# Substitutions in a minibinder against a Salmonella cytoplasmic protein

The target is a cytoplasmic protein from Salmonella, possibly a single domain of it.

Target sequence: MEEVNSEFTIVVESDLDKYELIDFLSQGIPDIIKVNSLYLRYENTMITIERNYDWNPKLINVNDGWLYYKYELTVFSMENTSYEYQYELANKIMNALREAGYLAESIW

Starting binder: GFREFVRAVEGEGDPDIARLWEEIYAALAENARDYSEKELRRAIRRPYNDFLVGNDDVDDHAESDRLEEILMDGLDAVVDAVKALR

In silico complex, binder last:
Amino acid sequence: MEEVNSEFTIVVESDLDKYELIDFLSQGIPDIIKVNSLYLRYENTMITIERNYDWNPKLINVNDGWLYYKYELTVFSMENTSYEYQYELANKIMNALREAGYLAESIW
Amino acid sequence: GFREFVRAVEGEGDPDIARLWEEIYAALAENARDYSEKELRRAIRRPYNDFLVGNDDVDDHAESDRLEEILMDGLDAVVDAVKALR
Repeated sequence: MEEVNSEFTIVVESDLDKYELIDFLSQGIPDIIKVNSLYLRYENTMITIERNYDWNPKLINVNDGWLYYKYELTVFSMENTSYEYQYELANKIMNALREAGYLAESIW
Repeated sequence: GFREFVRAVEGEGDPDIARLWEEIYAALAENARDYSEKELRRAIRRPYNDFLVGNDDVDDHAESDRLEEILMDGLDAVVDAVKALR
């Protein structure tokens, strides 16, 4: 079975604070578990949430505005996983965020 | 600069975090001197996140905020220090 890069990023613009976003993800997405105030887990894949150094709320709606979204979710596996596994996880997270009305993009 | 950042982290009682940042700096200084600022920031996040995952018992929001502040300060300090090598 082909093994691929075990990491991708989802960028999110939301008025939630970091801890509200953590609770939103763990309560809103089946099988995502809040481990502590630092990170979430989906099976053997970890999700950390950090502020985007380049956050600029004035630019979130311009072309390529995703470069300026408030949060970066780093999604990384403690073991090698397939691209299909990672893509499906990314879609679960993206769908939940977008259905709630937040701007979100996945970065590979 | 970077040494002042590391001394501040050690002074607050976080020698393991300070050591982490020295290791990140050494790797980037050897392997990534020509990276853009954005590339440097991205390269720093994975080792930092690997360290964070090892701290399963951090459930205090104030401690989590402090660790995020250290990350943001460390990003600036390392980026500046690596750029100064050129």

All structures and outcomes described here are computational predictions, not laboratory measurements.

## The binder's loop and helix 4

The first design carries V58M/L71F. Binder Val58, in the loop between helices 3 and 4, forms a backbone-to-backbone hydrogen bond with target Ser37 and rests against target Leu38, while binder Leu71 lies against target Glu50. The variant's predicted grip on the target loosens. It cannot be placed reliably, so no contacts explain the loss, and neither substitution can be singled out.

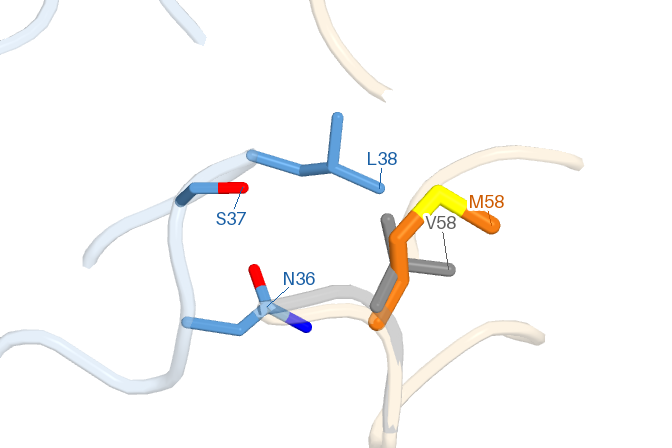
V58M near target Asn36, Ser37 and Leu38, with the old side chain gray, the new one orange and target residues blue. Dashes in these pictures mark polar contacts in a single prediction; the text follows the consensus of the predictions, so the two can differ.

L71Q alone replaces the binder leucine that meets target Glu50. It is flagged for a possible loss of predicted affinity. The binding geometry is again uncertain, but polar glutamine may be a poorer partner than leucine for the aliphatic stem of that glutamate.

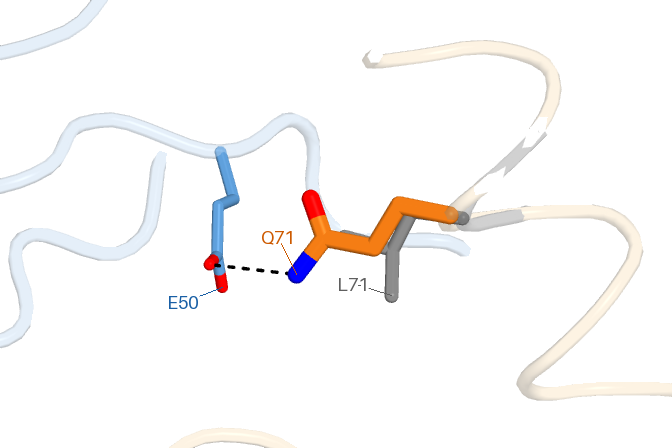
L71Q beside target Glu50.

## Helix 3, the loop and the target's strands

R45K changes a binder arginine in helix 3 that forms a salt bridge with target Glu72. Modelled engagement of the target improves, and this becomes the best design so far. Lys45 pairs with target Glu50 as well as Glu72, and binder Arg42 gains a hydrogen bond to the backbone of target Ile107, although some contacts elsewhere lapse. Lysine's compact charged tip probably fits between the glutamates better than arginine's broad one.

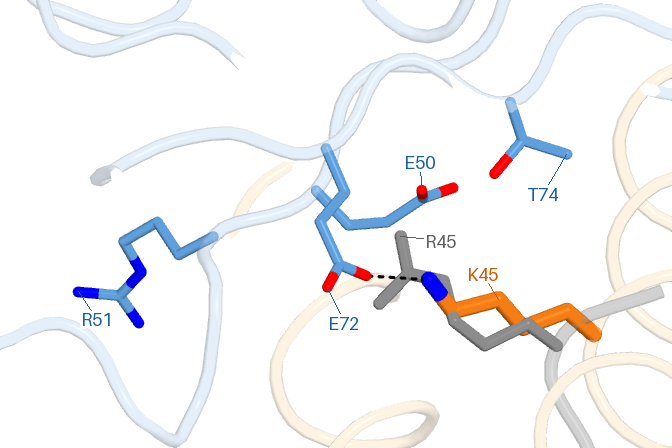
R45K among target Glu50, Arg51, Glu72 and Thr74.

V58L/D76I alters binder Val58, at target Ser37 and Leu38, and binder Asp76, which only grazes target Tyr53. When the pair enters the best design so far, predicted binding is essentially unchanged, and it is not kept. Leu58 still meets target Leu38 and hydrogen-bonds through its backbone to Ser37, while Ile76 settles against target Tyr53. The substitutions may each be neutral or may offset one another.

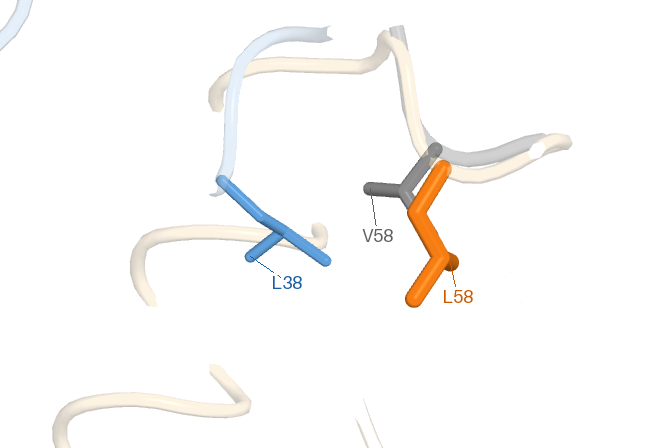
V58L beside target Leu38.

N49W replaces a binder asparagine that hydrogen-bonds to target Thr48 and lies against target Phe76. Binding is expected to be unaltered, so Asn49 stays. Tryptophan preserves those contacts and also reaches target Glu50. The site apparently has room for a large ring but gains little from it.

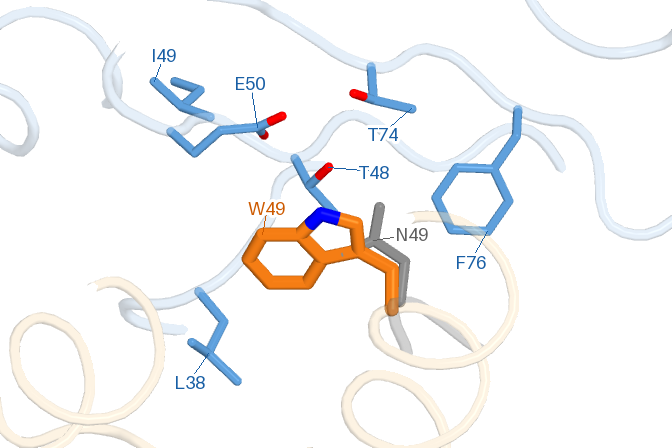
N49W near target Thr48, Glu50, Thr74 and Phe76.

## Around target Ser37, Leu38 and Tyr19

V58P puts proline where the binder's backbone pairs with that of target Ser37. The substitution is predicted to weaken the interface greatly. No dependable bound arrangement emerges. Proline lacks an amide hydrogen and restricts backbone angles, so it probably disrupts the pairing or the shape of the loop.

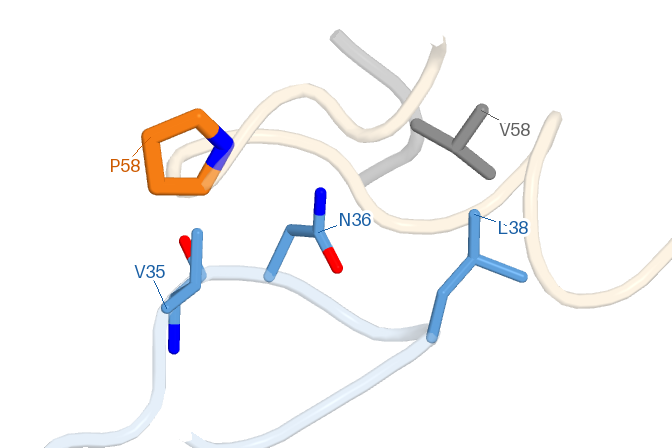
V58P laid onto the earlier design's pose, with target Val35, Asn36 and Leu38.

S64A removes a binder hydroxyl that hydrogen-bonds to target Lys18, Tyr19 and the Ser37 backbone. The computed grip neither tightens nor loosens, and serine is retained. Ala64 loses those bonds but still nestles against target Tyr19 and Ser37, and the backbone of binder Asp65 gains a bond to that tyrosine. Close fit may matter more here than the hydroxyl.

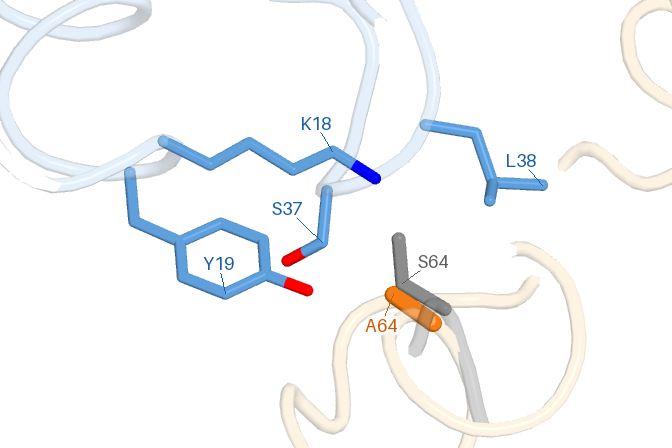
S64A among target Lys18, Tyr19, Ser37 and Leu38.

V58I adds a carbon to the binder valine adjoining target Ser37 and Leu38. The prediction flags a possible affinity loss. Ile58 still touches target Leu38, but neither it nor binder Asp59 hydrogen-bonds to target Ser37 any longer. The larger beta-branched side chain may push the loop out of position.

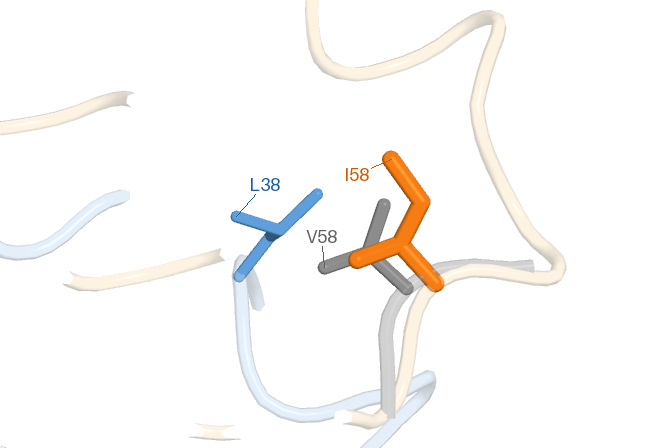
V58I beside target Leu38.

D50E/H61F changes binder Asp50, in marginal contact with target Phe76 and Met78, and binder His61, which leans on target Tyr19 and bonds to it through its backbone. The modelled result is a large loss of engagement. With no trustworthy placement of the variant, the cause cannot be traced to a contact or to either substitution.

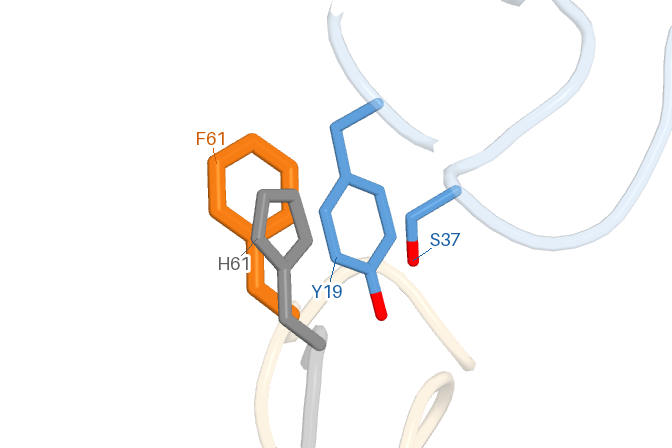
H61F near target Tyr19 and Ser37.

L67I/L71A alters binder Leu67 and Leu71, which touch target Leu38 and Glu50, respectively. Introduced into the best design so far, the pair weakens predicted binding. Ile67 keeps its partner, but Ala71 makes no stable contact, and binder Glu68 loses its hold on target Glu50 and the Arg51 backbone. As with L71Q, losing Leu71 is a plausible cause, though this design does not isolate it.

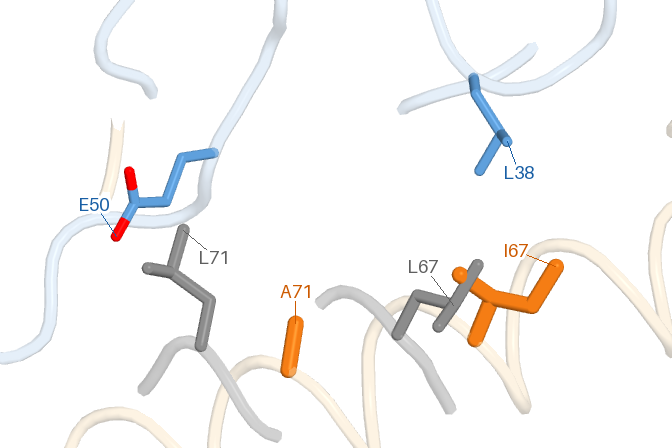
L67I/L71A with target Leu38 and Glu50.

## The two ends of the interface

K38R/D76K replaces binder Lys38 and Asp76, which only brush target Trp66 and Tyr53, respectively. Binding is expected to improve, and both substitutions join R45K in the best design so far. Arg38 lies against target Trp66 and Leu67, Lys76 lies against target Tyr53, and binder Arg41 gains a salt bridge with target Asp54. Long cationic side chains often suit aromatic surfaces near acidic residues, which may explain the joint gain.

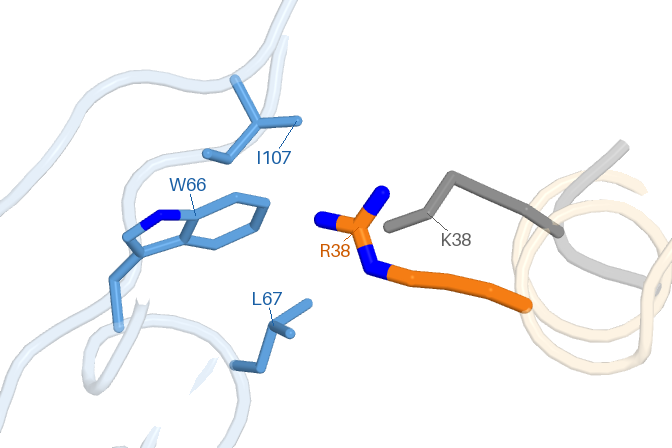
K38R near target Trp66, Leu67 and Ile107.

H61R exchanges the binder histidine resting on target Tyr19. The prediction leaves the interface about as strong as before, and His61 stays. Arg61 keeps both the packing and the backbone hydrogen bond, but approaches the like-charged target Lys34. That repulsion might offset new salt bridges from binder Glu68 and Glu69 to target Arg51.

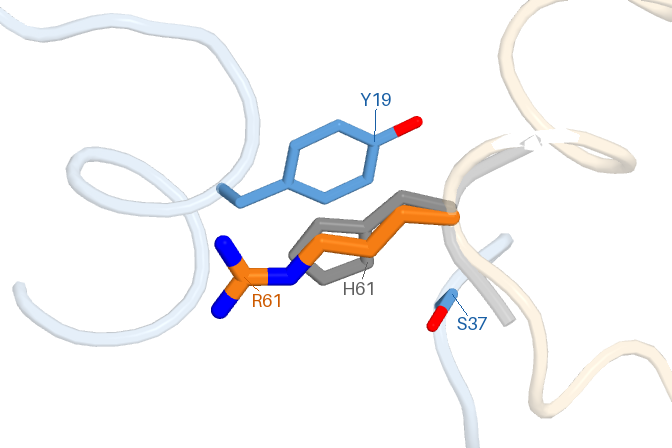
H61R near target Tyr19 and Ser37.

D50E/D56L changes binder Asp50, at the fringe of target Phe76, and binder Asp56, which hydrogen-bonds to target Tyr39. The predicted grip tightens, and both substitutions are carried forward. Binder Glu50 now lies against target Phe76, whereas Leu56 only skims target Asn36 and Leu38. Binder Asp57 gains a hydrogen bond to target Asn36, as does binder Arg46 to the backbone of target Ser77. Glutamate's longer reach, an adjusted loop or both could be responsible. The result also casts suspicion on H61F in the earlier D50E/H61F design, although the backgrounds differ.

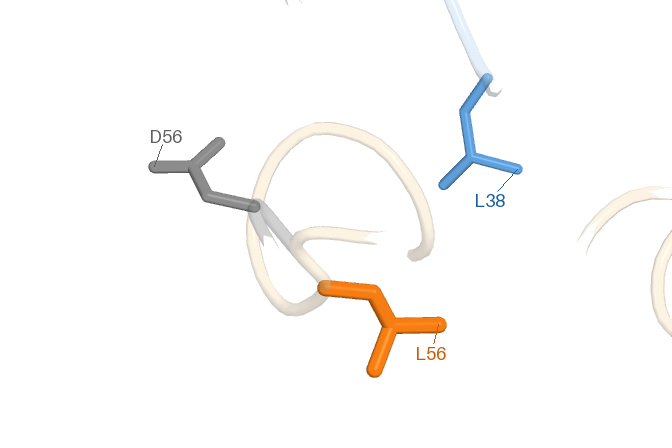
D56L beside target Leu38, with the old binder laid onto the new pose.

R38W/S64T replaces binder Arg38, which now engages target Asp54 and Leu67, and binder Ser64, which bonds to target Tyr19 and Ser37. The pair is flagged as possibly neutral for predicted affinity and is not kept. Trp38 gives up the salt bridge to target Asp54 and contacts target Thr9, Trp66, Glu72 and Ile107, while Thr64 stays against target Tyr19 and Ser37. New packing may compensate for the lost charge pair.

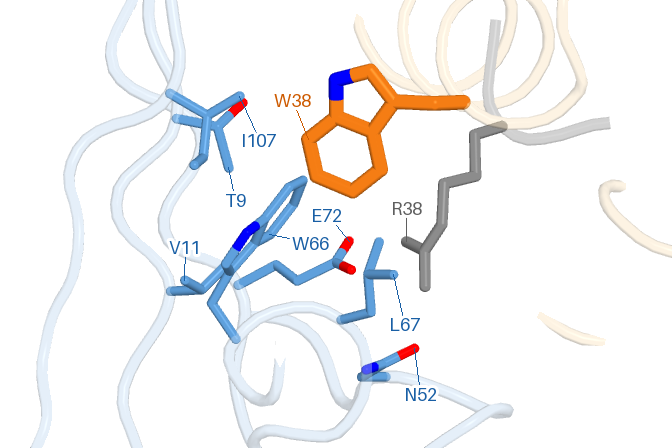
R38W among target Thr9, Trp66, Leu67, Glu72 and Ile107.

## Helix 4 and target Lys18, Tyr19 and Arg51

M72R changes a binder methionine lying against target Arg51. Computed engagement is about the same, so Met72 remains. Arg72 contacts target Tyr53 instead, and binder Arg42 bonds to the backbone of target Ile107, but binder Arg38 and Arg41 lose their salt bridges to target Asp54. The gains and losses seem to balance.

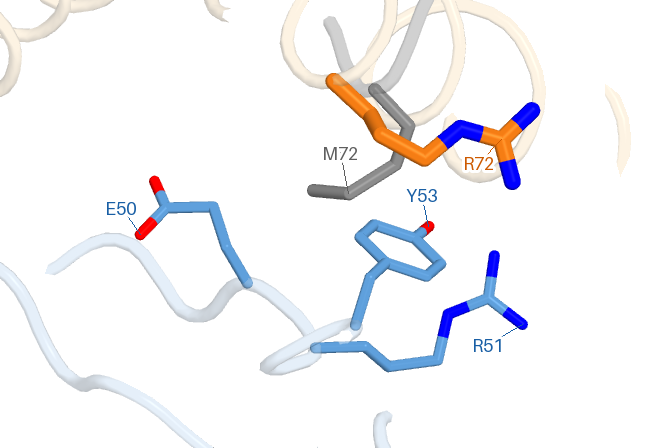
M72R near target Glu50, Arg51 and Tyr53.

V53A/E68K alters binder Val53, seated on target Tyr39 and Met46, and binder Glu68, which forms salt bridges with target Lys18 and Arg51. In the best design so far, the pair greatly weakens predicted binding. The variant has no reliable placement. Reduced hydrophobic packing and a positive charge facing basic residues are both plausible causes, and they cannot be separated here.

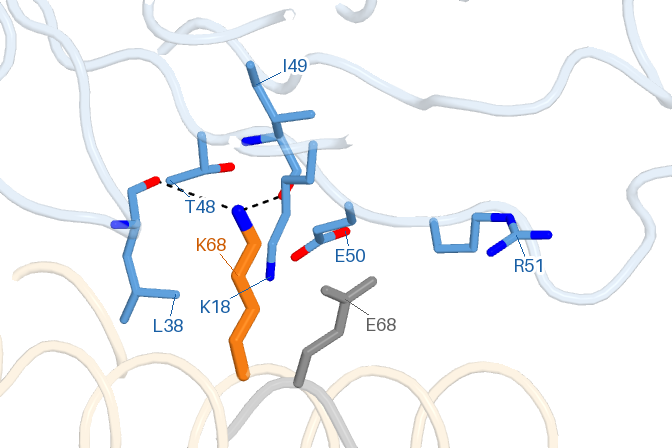
E68K near target Lys18, Leu38, Glu50 and Arg51.

E23R/H61R changes binder Glu23, in helix 2 with no lasting target contact, and binder His61 at target Tyr19. Binding is expected to be unaltered, and neither substitution is adopted. Arg23 likewise finds no steady partner, while Arg61 again holds target Tyr19 close to target Lys34. Preserving the tyrosine contact probably explains the tolerance.

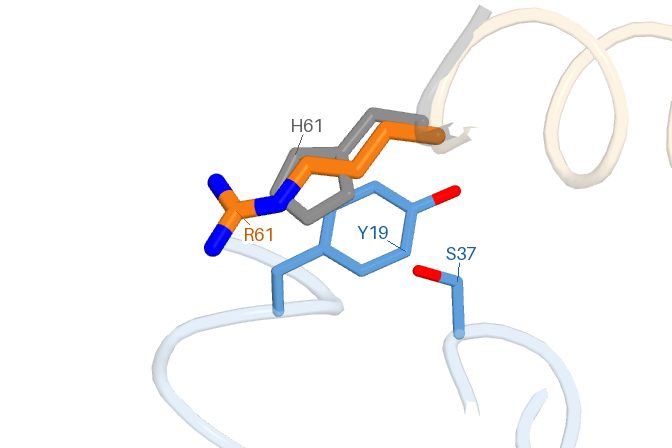
H61R with target Tyr19 and Ser37.

V58M/E68Q replaces the binder valine paired with target Ser37 and the binder glutamate bridging target Lys18 and Arg51. The pair is predicted to weaken the interface. Met58 touches target Leu38 but loses the backbone pairing. Gln68 hydrogen-bonds to target Lys18, Thr48 and the Ile49 backbone but cannot form salt bridges, and binder Arg38 and Arg41 lose theirs to target Asp54. Either substitution could account for the decline.

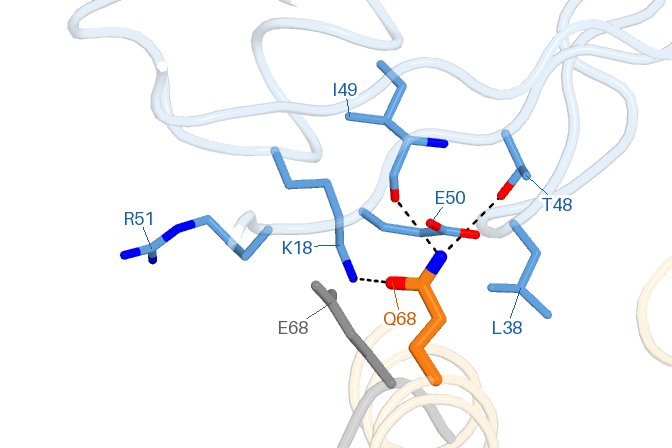
E68Q among target Lys18, Thr48, Ile49 and Arg51.

## The whole interface

The best design overall carries K38R/R45K/D50E/D56L/D76K. Its interface is modelled with confidence, and its predicted binding is far better than that of the starting binder.

Final binder: GFREFVRAVEGEGDPDIARLWEEIYAALAENARDYSERELRRAIKRPYNEFLVGNLDVDDHAESDRLEEILMDGLKAVVDAVKALR

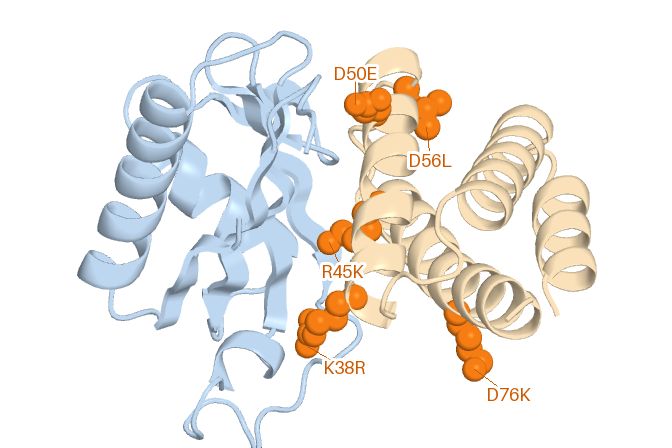
The final complex, with the target pale blue, the binder pale orange and side chains that differ from the start as orange spheres.

The predictions favor positive charge on binder helix 3, facing target Glu7, Glu50, Asp54 and Glu72. The clearest case is binder Lys45, the only gain isolated by a single substitution. Binder Arg38 and Lys76 are favored as a pair, near target Tyr53, Asp54 and Leu67. So are binder Glu50, against target Phe76, and binder Leu56 in the loop.

They also favor a residue at binder position 58 that touches target Leu38 while keeping the backbone bonded to target Ser37. Valine does this and leucine appears tolerated, whereas isoleucine, especially proline, and possibly methionine are best avoided. At binder position 71, leucine against target Glu50 is preferred, since every design replacing it fares worse. Hydrophobic Val53 and acidic Glu68 in the binder seem worth keeping, and phenylalanine at position 61 worth avoiding, although that evidence comes only from paired substitutions. Binder positions 49, 61, 64 and 72 accept some alternatives that stay in contact with the target, but added contact alone does not reliably improve predicted binding.